Notebook: redesigning an antibody Fv against a PIN domain-containing protein

The target is a PIN domain-containing protein from Candidatus Roizmanbacteria; PIN domains are best known as RNA-cutting enzymes. The binder is an antibody Fv, one heavy-chain and one light-chain variable domain. All structures and binding effects here are computed by a model, not measured in the laboratory.

Target sequence: MVILVDTNILIDYFRQKDKRLTVFNKTFNGNSNRSAAICLTTVSELWSGNSMEDKNNRALTEQFLSSIRIVKNNIETAKITGELMREKKDGISFQDAEIAACALYHKLPLLTLNQKDFRKIKGIKLLPI
Starting design: VH: QVQLQESGAELVRPGASVKLSCKASGYKFTGLDINWVKQRPGQGLEWIGNIDPGSGSTNYNQKFKDKATLTVDKSSNTAYIQLSSPTSEDSAVYYCTRSNDIHSYWGQGTTLTVSA VL: DIQLTQSPALMSASPGEKVTMTCSASSSLDDVYWYQQKPRSSPKPWIYLTSNLASGVPARFSGSGSGTSYSLTISSMEAEDAATYYCQQLDDTPYTFGGGTKLELK

Folding the sequences together gives this model.
Amino acid sequence: MVILVDTNILIDYFRQKDKRLTVFNKTFNGNSNRSAAICLTTVSELWSGNSMEDKNNRALTEQFLSSIRIVKNNIETAKITGELMREKKDGISFQDAEIAACALYHKLPLLTLNQKDFRKIKGIKLLPI
Amino acid sequence: QVQLQESGAELVRPGASVKLSCKASGYKFTGLDINWVKQRPGQGLEWIGNIDPGSGSTNYNQKFKDKATLTVDKSSNTAYIQLSSPTSEDSAVYYCTRSNDIHSYWGQGTTLTVSA
Amino acid sequence: DIQLTQSPALMSASPGEKVTMTCSASSSLDDVYWYQQKPRSSPKPWIYLTSNLASGVPARFSGSGSGTSYSLTISSMEAEDAATYYCQQLDDTPYTFGGGTKLELK
Repeated sequence: MVILVDTNILIDYFRQKDKRLTVFNKTFNGNSNRSAAICLTTVSELWSGNSMEDKNNRALTEQFLSSIRIVKNNIETAKITGELMREKKDGISFQDAEIAACALYHKLPLLTLNQKDFRKIKGIKLLPI
Repeated sequence: QVQLQESGAELVRPGASVKLSCKASGYKFTGLDINWVKQRPGQGLEWIGNIDPGSGSTNYNQKFKDKATLTVDKSSNTAYIQLSSPTSEDSAVYYCTRSNDIHSYWGQGTTLTVSA
Repeated sequence: DIQLTQSPALMSASPGEKVTMTCSASSSLDDVYWYQQKPRSSPKPWIYLTSNLASGVPARFSGSGSGTSYSLTISSMEAEDAATYYCQQLDDTPYTFGGGTKLELK
């Protein structure tokens, strides 16, 4: 089962000293039937962090990205993003709408720390944490 | 680091089934598809098919659907290609590859020679 | 099946010359991927997502294109650039390759 991972799941994974306690590790470690995926929005969000000014942090993040499934944003996900932003006046950020659009378009369950906000999106499938 | 270590060169007679292996290391084996690519001497690259190591689900190039069988062994992090009823047309280098659209890794290739 | 046609099949260039080779698709693609292959070696990832250089690829290489027309350009030929270059699409299975462009040093 391919599971789309929200950026905050990965930020939690990178920041915690004991990786075994992270939602990412609990979801995927030891489970051969699950694989993680990200969309390109998550790559952009990771690179926007101040920690990427450090050469070693860039190298570690690049190493992580080399071994995770990537699903693409395209013209159809862009249209879905726009529809979500039109419907959610004060709800989700543009980045969250892009991630939700990827989850909807690629028909993938979404793993996120922000369960409440994403649950409001019609048709989204959330993986319980 | 990510490595795809392929099995050694094979010399087989026509009709003798052969199984080539690709051992993956340096990443979660069930996280990404393994692809197989054929290259005959002096020729281009042909995509044979891929396999999702988690589910065992496969996609085949129709050209190879009756020739190649792709399998995995999750316990040894190894992908396999089995070639049925080999002929001289199956003499080639066989590559295993793994890609996520940004990063791509290739095995060193396995030379198969089918001789009369 | 999506067919990729590379042109030219064979070309040569002197050191310092600009080199351009093309990859044409039978239907519109999101992106193409380029590989460099030297004799007795596996293909090396060269350009991903149409225009992004793989790690270690010299800055004299560039990729461009959209829809059905894509290209790889070397701004100034160097001896080590002599190789065969393949394009690949990852839009739909089978994930087909182009027939290759062999670039020789003149």

Residues are counted sequentially along each chain as shown, not by an antibody numbering scheme. In the starting model the heavy chain does most of the work. From its first CDR loop, Leu32 covers target Ser67 and Arg69, Asp33 forms a salt bridge with target Arg69, Thr30 rests on target Ser32, and Lys28 hydrogen-bonds to backbone around target Phe28, Asn31 and Arg34. From its third loop, Arg98 and Asn100 hydrogen-bond to the backbone of target residues 65 to 68, Ile102 lies on target Ile70, and His103 meets target Glu62 and Ser66. Framework Lys74 bonds to target Ser32. The light chain adds Asp30 and Asp31, both paired with target Lys72.

1. The first variant carries heavy-chain p.Leu32Ala, in the first CDR loop. It is predicted to bind more weakly, so the starting design remains the current lead. Leu32 lies against target Ser67 and Arg69; with Ala32 the model gives no trustworthy placement, so the new contacts cannot be read. A likely reason is size: alanine is too small to cover the surface that leucine covers.

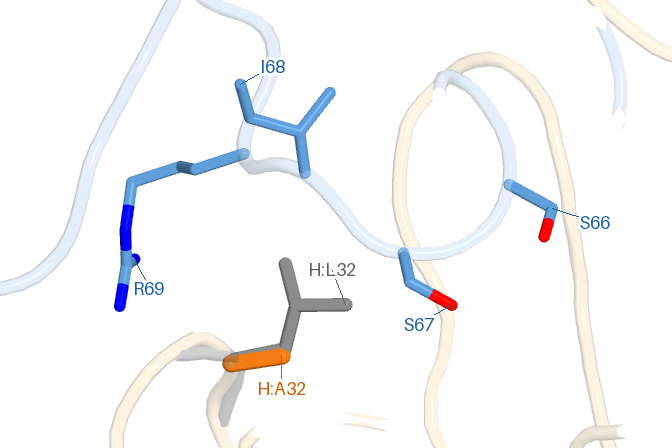
Heavy-chain p.Leu32Ala laid onto the earlier design's pose, with target Ser66, Ser67, Ile68 and Arg69; the old side chain is gray, the new one orange and the target's residues blue. In every panel, a dashed line is a polar contact in that particular model; some don't hold up in repeat predictions, and the text doesn't count them.

2. Next comes heavy-chain p.Asp101Thr, in the third CDR loop. This mutation is predicted to improve binding, and the variant becomes the current lead. Asp101 only grazes target Ile70 and Lys72, whereas Thr101 hydrogen-bonds to the backbone of Ile70 and lies against both residues. Threonine's mix of hydroxyl and methyl probably suits a spot that offers both backbone and a greasy side chain. The gain comes despite the loss of the hydrogen bond from heavy-chain Arg98 to target Ser67.

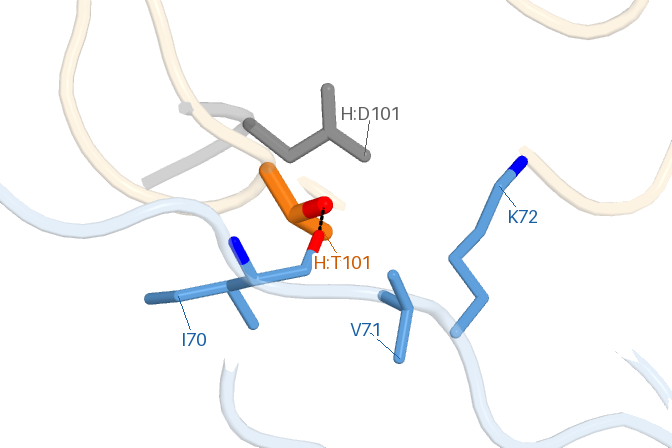
Heavy-chain p.Asp101Thr, with target Ile70, Val71 and Lys72.

3. Heavy-chain p.Ser55Asp changes the second CDR loop. Predicted binding is essentially unchanged, and the current lead stays in place. Neither Ser55 nor Asp55 holds a lasting contact with the target in these models, which fits the flat result: the new negative charge has no partner here.

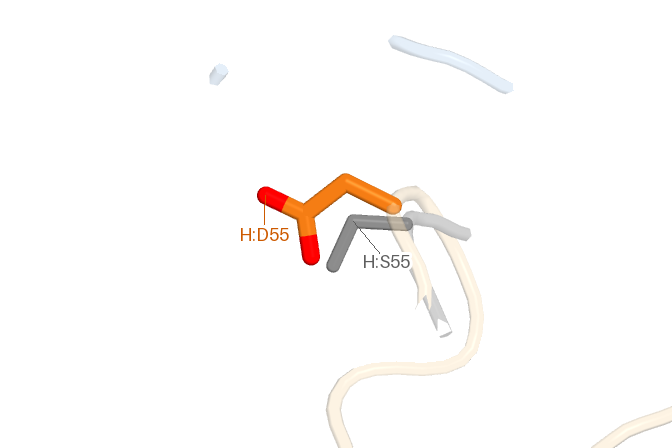
Heavy-chain p.Ser55Asp, with no target residue close enough to be drawn.

4. Light-chain p.Leu90Ser alters the third CDR loop of that chain. The variant is predicted to bind more tightly and is carried forward as the current lead. The contacts do not explain why. Neither Leu90 nor Ser90 touches the target steadily, and two interactions elsewhere disappear: heavy-chain Lys28 to the backbone of target Asn31, and light-chain Asp30 to target Lys72. An indirect effect within the antibody is possible, but the model does not show one.

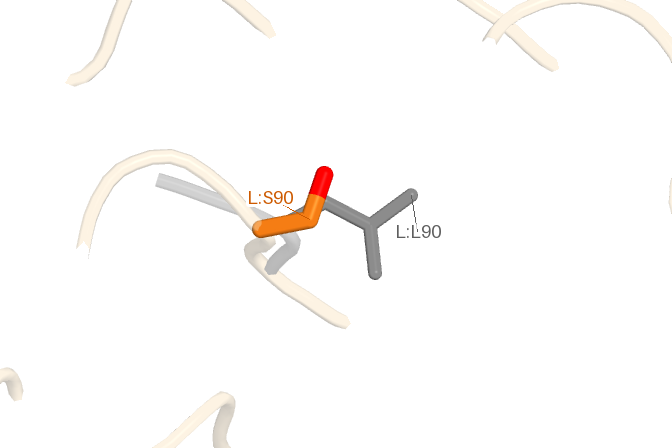
Light-chain p.Leu90Ser, with no target residue close enough to be drawn.

5. Three mutations arrive together: heavy-chain p.Leu32Phe + heavy-chain p.Thr101Gly + light-chain p.Asp91Lys. Binding is predicted to be much weaker, and the current lead is kept. Before the change, Leu32 covers target Ser67 and Arg69, Thr101 holds the backbone of target Ile70, and light-chain Asp91 forms a salt bridge with target Lys72. Afterwards none of the three new residues is placed with confidence. Lysine facing Lys72 would set like charge against like, a plausible contributor, but the combination cannot show how the damage is shared.

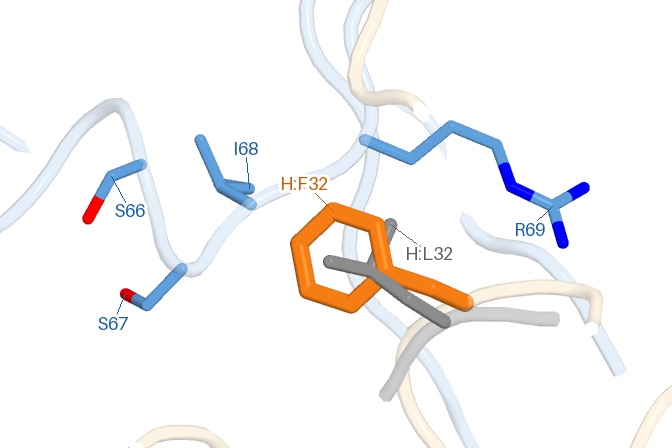
Heavy-chain p.Leu32Phe, with target Ser66, Ser67, Ile68 and Arg69.

6. Heavy-chain p.Tyr27Leu sits at the start of the first CDR loop. It is predicted to impair binding severely, so the current lead does not change. Tyr27 makes only a light contact with target Ser67, and Leu27 makes none that lasts. The wider losses are more telling: Lys28 lets go of the backbone of target Phe28, and Arg98 of the backbone of target Ser66, while heavy-chain Tyr105 gains a contact with Ser66. Perhaps the large aromatic side chain helps to support this region in a way leucine cannot.

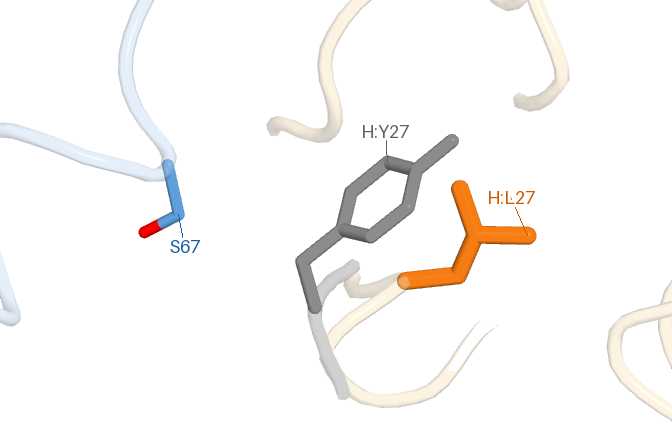
Heavy-chain p.Tyr27Leu, with target Ser67.

7. Another triple follows, all in the heavy chain: p.Ser55Asp + p.Ser99Asp + p.His103Thr. The variant is predicted to bind more tightly and becomes the current lead. Positions 55 and 99 show no lasting target contact before or after. At 103, histidine's hydrogen bond to target Glu62 is exchanged for one from threonine to the backbone of target Ser66, and contact with Ser66 is kept. Arg98 regains its bond to target Ser67 and Ile102 reaches target Leu65, though Asn100 no longer lies against Ile70. Small, polar Thr103 may fit closely beside Ser66, yet the benefit belongs to the trio; p.Ser55Asp alone was neutral in an earlier background.

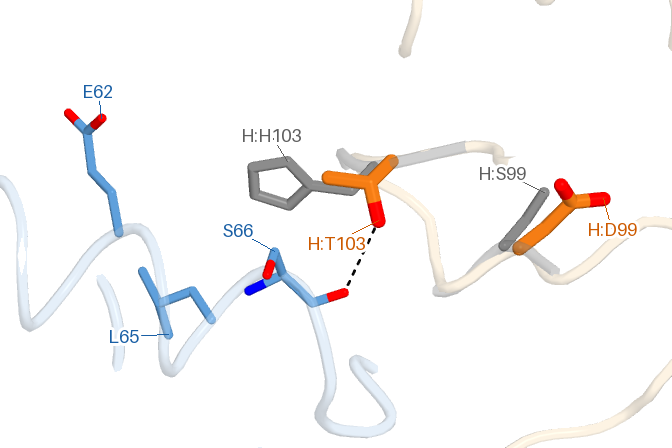
Heavy-chain p.His103Thr and p.Ser99Asp, with target Glu62, Leu65 and Ser66.

8. Heavy-chain p.Gly31His returns to the first CDR loop. Predicted binding falls sharply, and the current lead stands. Gly31 uses its own backbone to hydrogen-bond to target Arg69; His31 is not placed reliably. The probable problem is bulk, since glycine has no side chain to get in the way and histidine brings a sizeable ring.

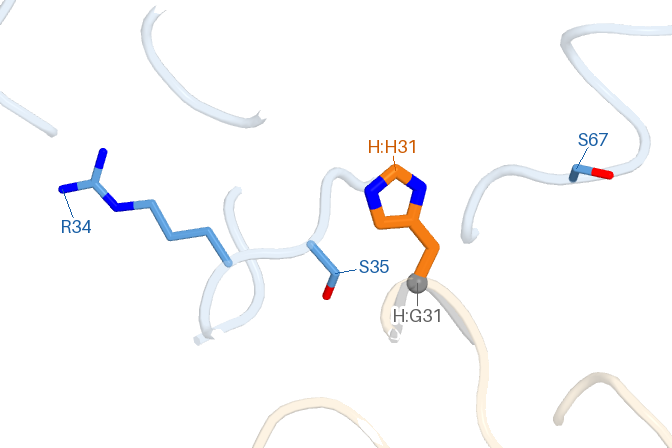
Heavy-chain p.Gly31His laid onto the earlier design's pose, with target Arg34, Ser35 and Ser67.

9. Heavy-chain p.Pro53Ala is in the second CDR loop. The mutation is predicted to improve binding, giving a new current lead. Neither proline nor alanine keeps a steady contact with the target, so the contacts offer no explanation. Alanine restrains the backbone less than proline does, and a better-settled loop is one possibility.

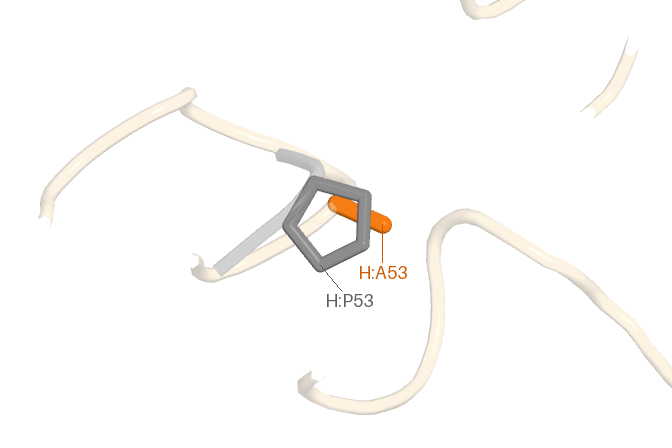
Heavy-chain p.Pro53Ala, with no target residue close enough to be drawn.

10. Light-chain p.Asp92Asn removes a negative charge from the third CDR loop. No real change in binding is predicted, and the current lead remains. Asp92 and Asn92 both lack a steady target contact, so losing the charge appears to cost nothing here.

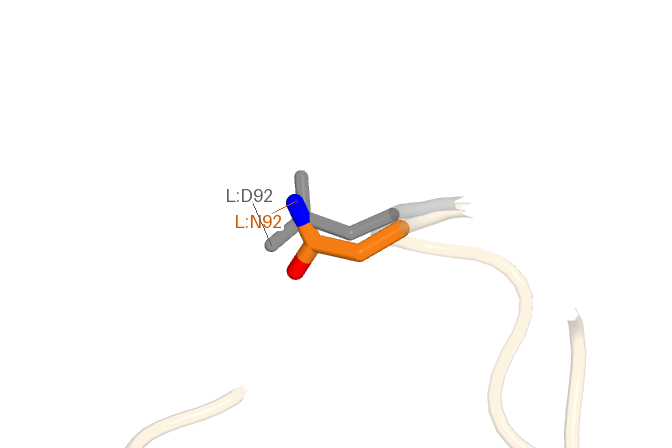
Light-chain p.Asp92Asn, with no target residue close enough to be drawn.

11. Heavy-chain p.Gly54Ser adds a small side chain in the second CDR loop. The variant is predicted to bind more weakly and is set aside in favor of the current lead. Gly54 lightly brushes target Ser32 and Asn33, while Ser54 presses more firmly on Asn33. More contact does not mean better predicted binding here; even a small side chain may crowd this spot.

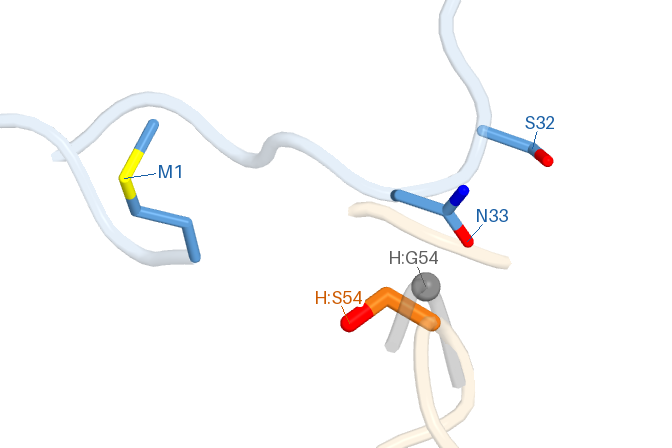
Heavy-chain p.Gly54Ser, with target Met1, Ser32 and Asn33.

12. Heavy-chain p.Ser57Lys + light-chain p.Asp92Asn are tried together. The pair is predicted to improve binding, and both mutations enter the current lead. Neither position contacts the target steadily before or after, so the contacts leave the gain unexplained. Because p.Asp92Asn alone was neutral in this same background, Lys57 probably matters, alone or in combination with Asn92.

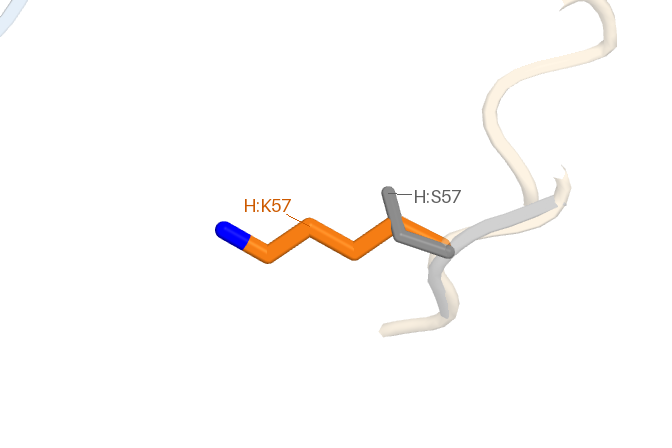
Heavy-chain p.Ser57Lys, with no target residue close enough to be drawn.

13. This variant combines heavy-chain p.Leu32Phe + p.Asp55Thr + p.Thr103His. It is predicted to bind far more weakly, leaving the current lead untouched. Phe32 still covers target Ser67, Ile68 and Arg69, as Leu32 does. However, Asp55, which in the current lead hydrogen-bonds to the backbone of target Met1, gives way to a threonine without lasting contact, and His103 touches target Leu65 and Ser66 but lacks threonine's bond to the Ser66 backbone. Lys74 also loses target Ser32 and Asn33, and Arg98 loses Ser67, while Lys28 regains the backbone of Phe28. The lost polar contacts probably outweigh what phenylalanine keeps, though no single mutation can be blamed.

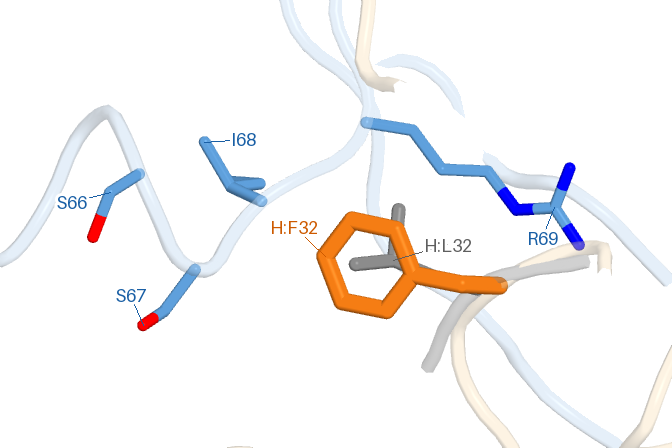
Heavy-chain p.Leu32Phe, with target Ser66, Ser67, Ile68 and Arg69.

14. Heavy-chain p.Thr30Ser + p.Asp33Thr + p.Asp55Trp are introduced as a set. Binding is predicted to be much poorer, and the current lead is retained. In that lead Thr30 rests on target Ser32, Asp33 forms a salt bridge with target Arg69, and Asp55 bonds to the Met1 backbone; the model places none of the replacements confidently. Threonine cannot supply the charge that Asp33 offers Arg69, a likely part of the loss, but the three effects are not separated.

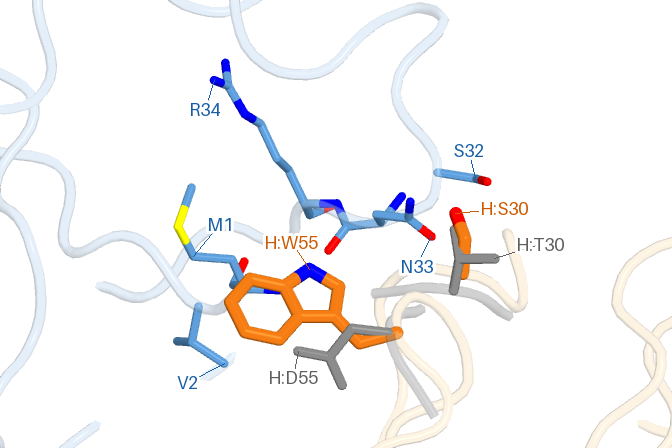
Heavy-chain p.Asp55Trp and p.Thr30Ser laid onto the earlier design's pose, with target Met1, Val2, Ser32, Asn33 and Arg34.

The overall best design is the variant from entry 12. It carries heavy-chain p.Pro53Ala, p.Ser55Asp, p.Ser57Lys, p.Ser99Asp, p.Asp101Thr and p.His103Thr, with light-chain p.Leu90Ser and p.Asp92Asn, and is predicted to bind far more tightly than the starting design.

Final design: VH: QVQLQESGAELVRPGASVKLSCKASGYKFTGLDINWVKQRPGQGLEWIGNIDAGDGKTNYNQKFKDKATLTVDKSSNTAYIQLSSPTSEDSAVYYCTRDNTITSYWGQGTTLTVSA VL: DIQLTQSPALMSASPGEKVTMTCSASSSLDDVYWYQQKPRSSPKPWIYLTSNLASGVPARFSGSGSGTSYSLTISSMEAEDAATYYCQQSDNTPYTFGGGTKLELK

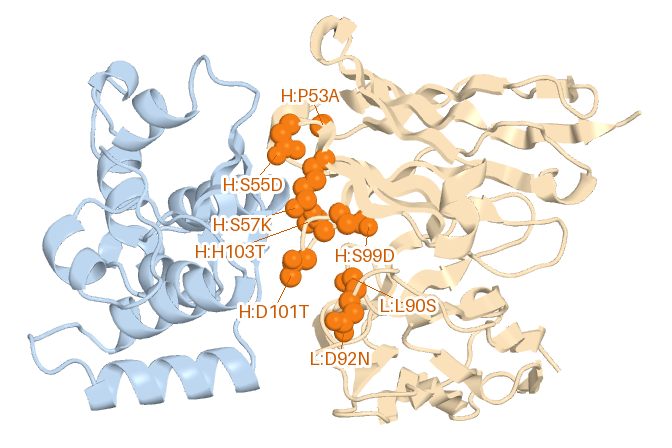
The whole final complex, with the target pale blue, the binder pale orange and the side chains that differ from the start shown as orange spheres.

What does this target want from a binder? The predictions favor a heavy chain that lines its first and third CDR loops along target residues 65 to 72. Position 32 calls for a greasy side chain large enough to cover Ser67 and Arg69: leucine serves, alanine is too little, and phenylalanine has been tried only in failing combinations. Position 31 is best left as glycine, and so is 54. Tyr27 is worth keeping despite its slight contact. In the third loop, small hydroxyl-bearing threonines suit 101 and 103, where they reach target backbone, though the case for 103 rests on combinations. Arg98 and Asn100 hold more of that backbone, but were never varied.

Charge matters too. Target Arg69 and Lys72 are positive, and the final model meets them with acids: heavy-chain Asp33 and Asp52 at Arg69, light-chain Asp31 and Asp91 at Lys72. Replacing Asp33 or Asp91 looks unwise, although both were changed only alongside other residues. Asp55 seems useful once it reaches the Met1 backbone, with the same caution. The things to avoid are bulk at the glycines, lost acids opposite the basic residues, and the belief that every gain must show as a contact: Ala53, Ser90 and probably Lys57 help in the predictions without touching the target.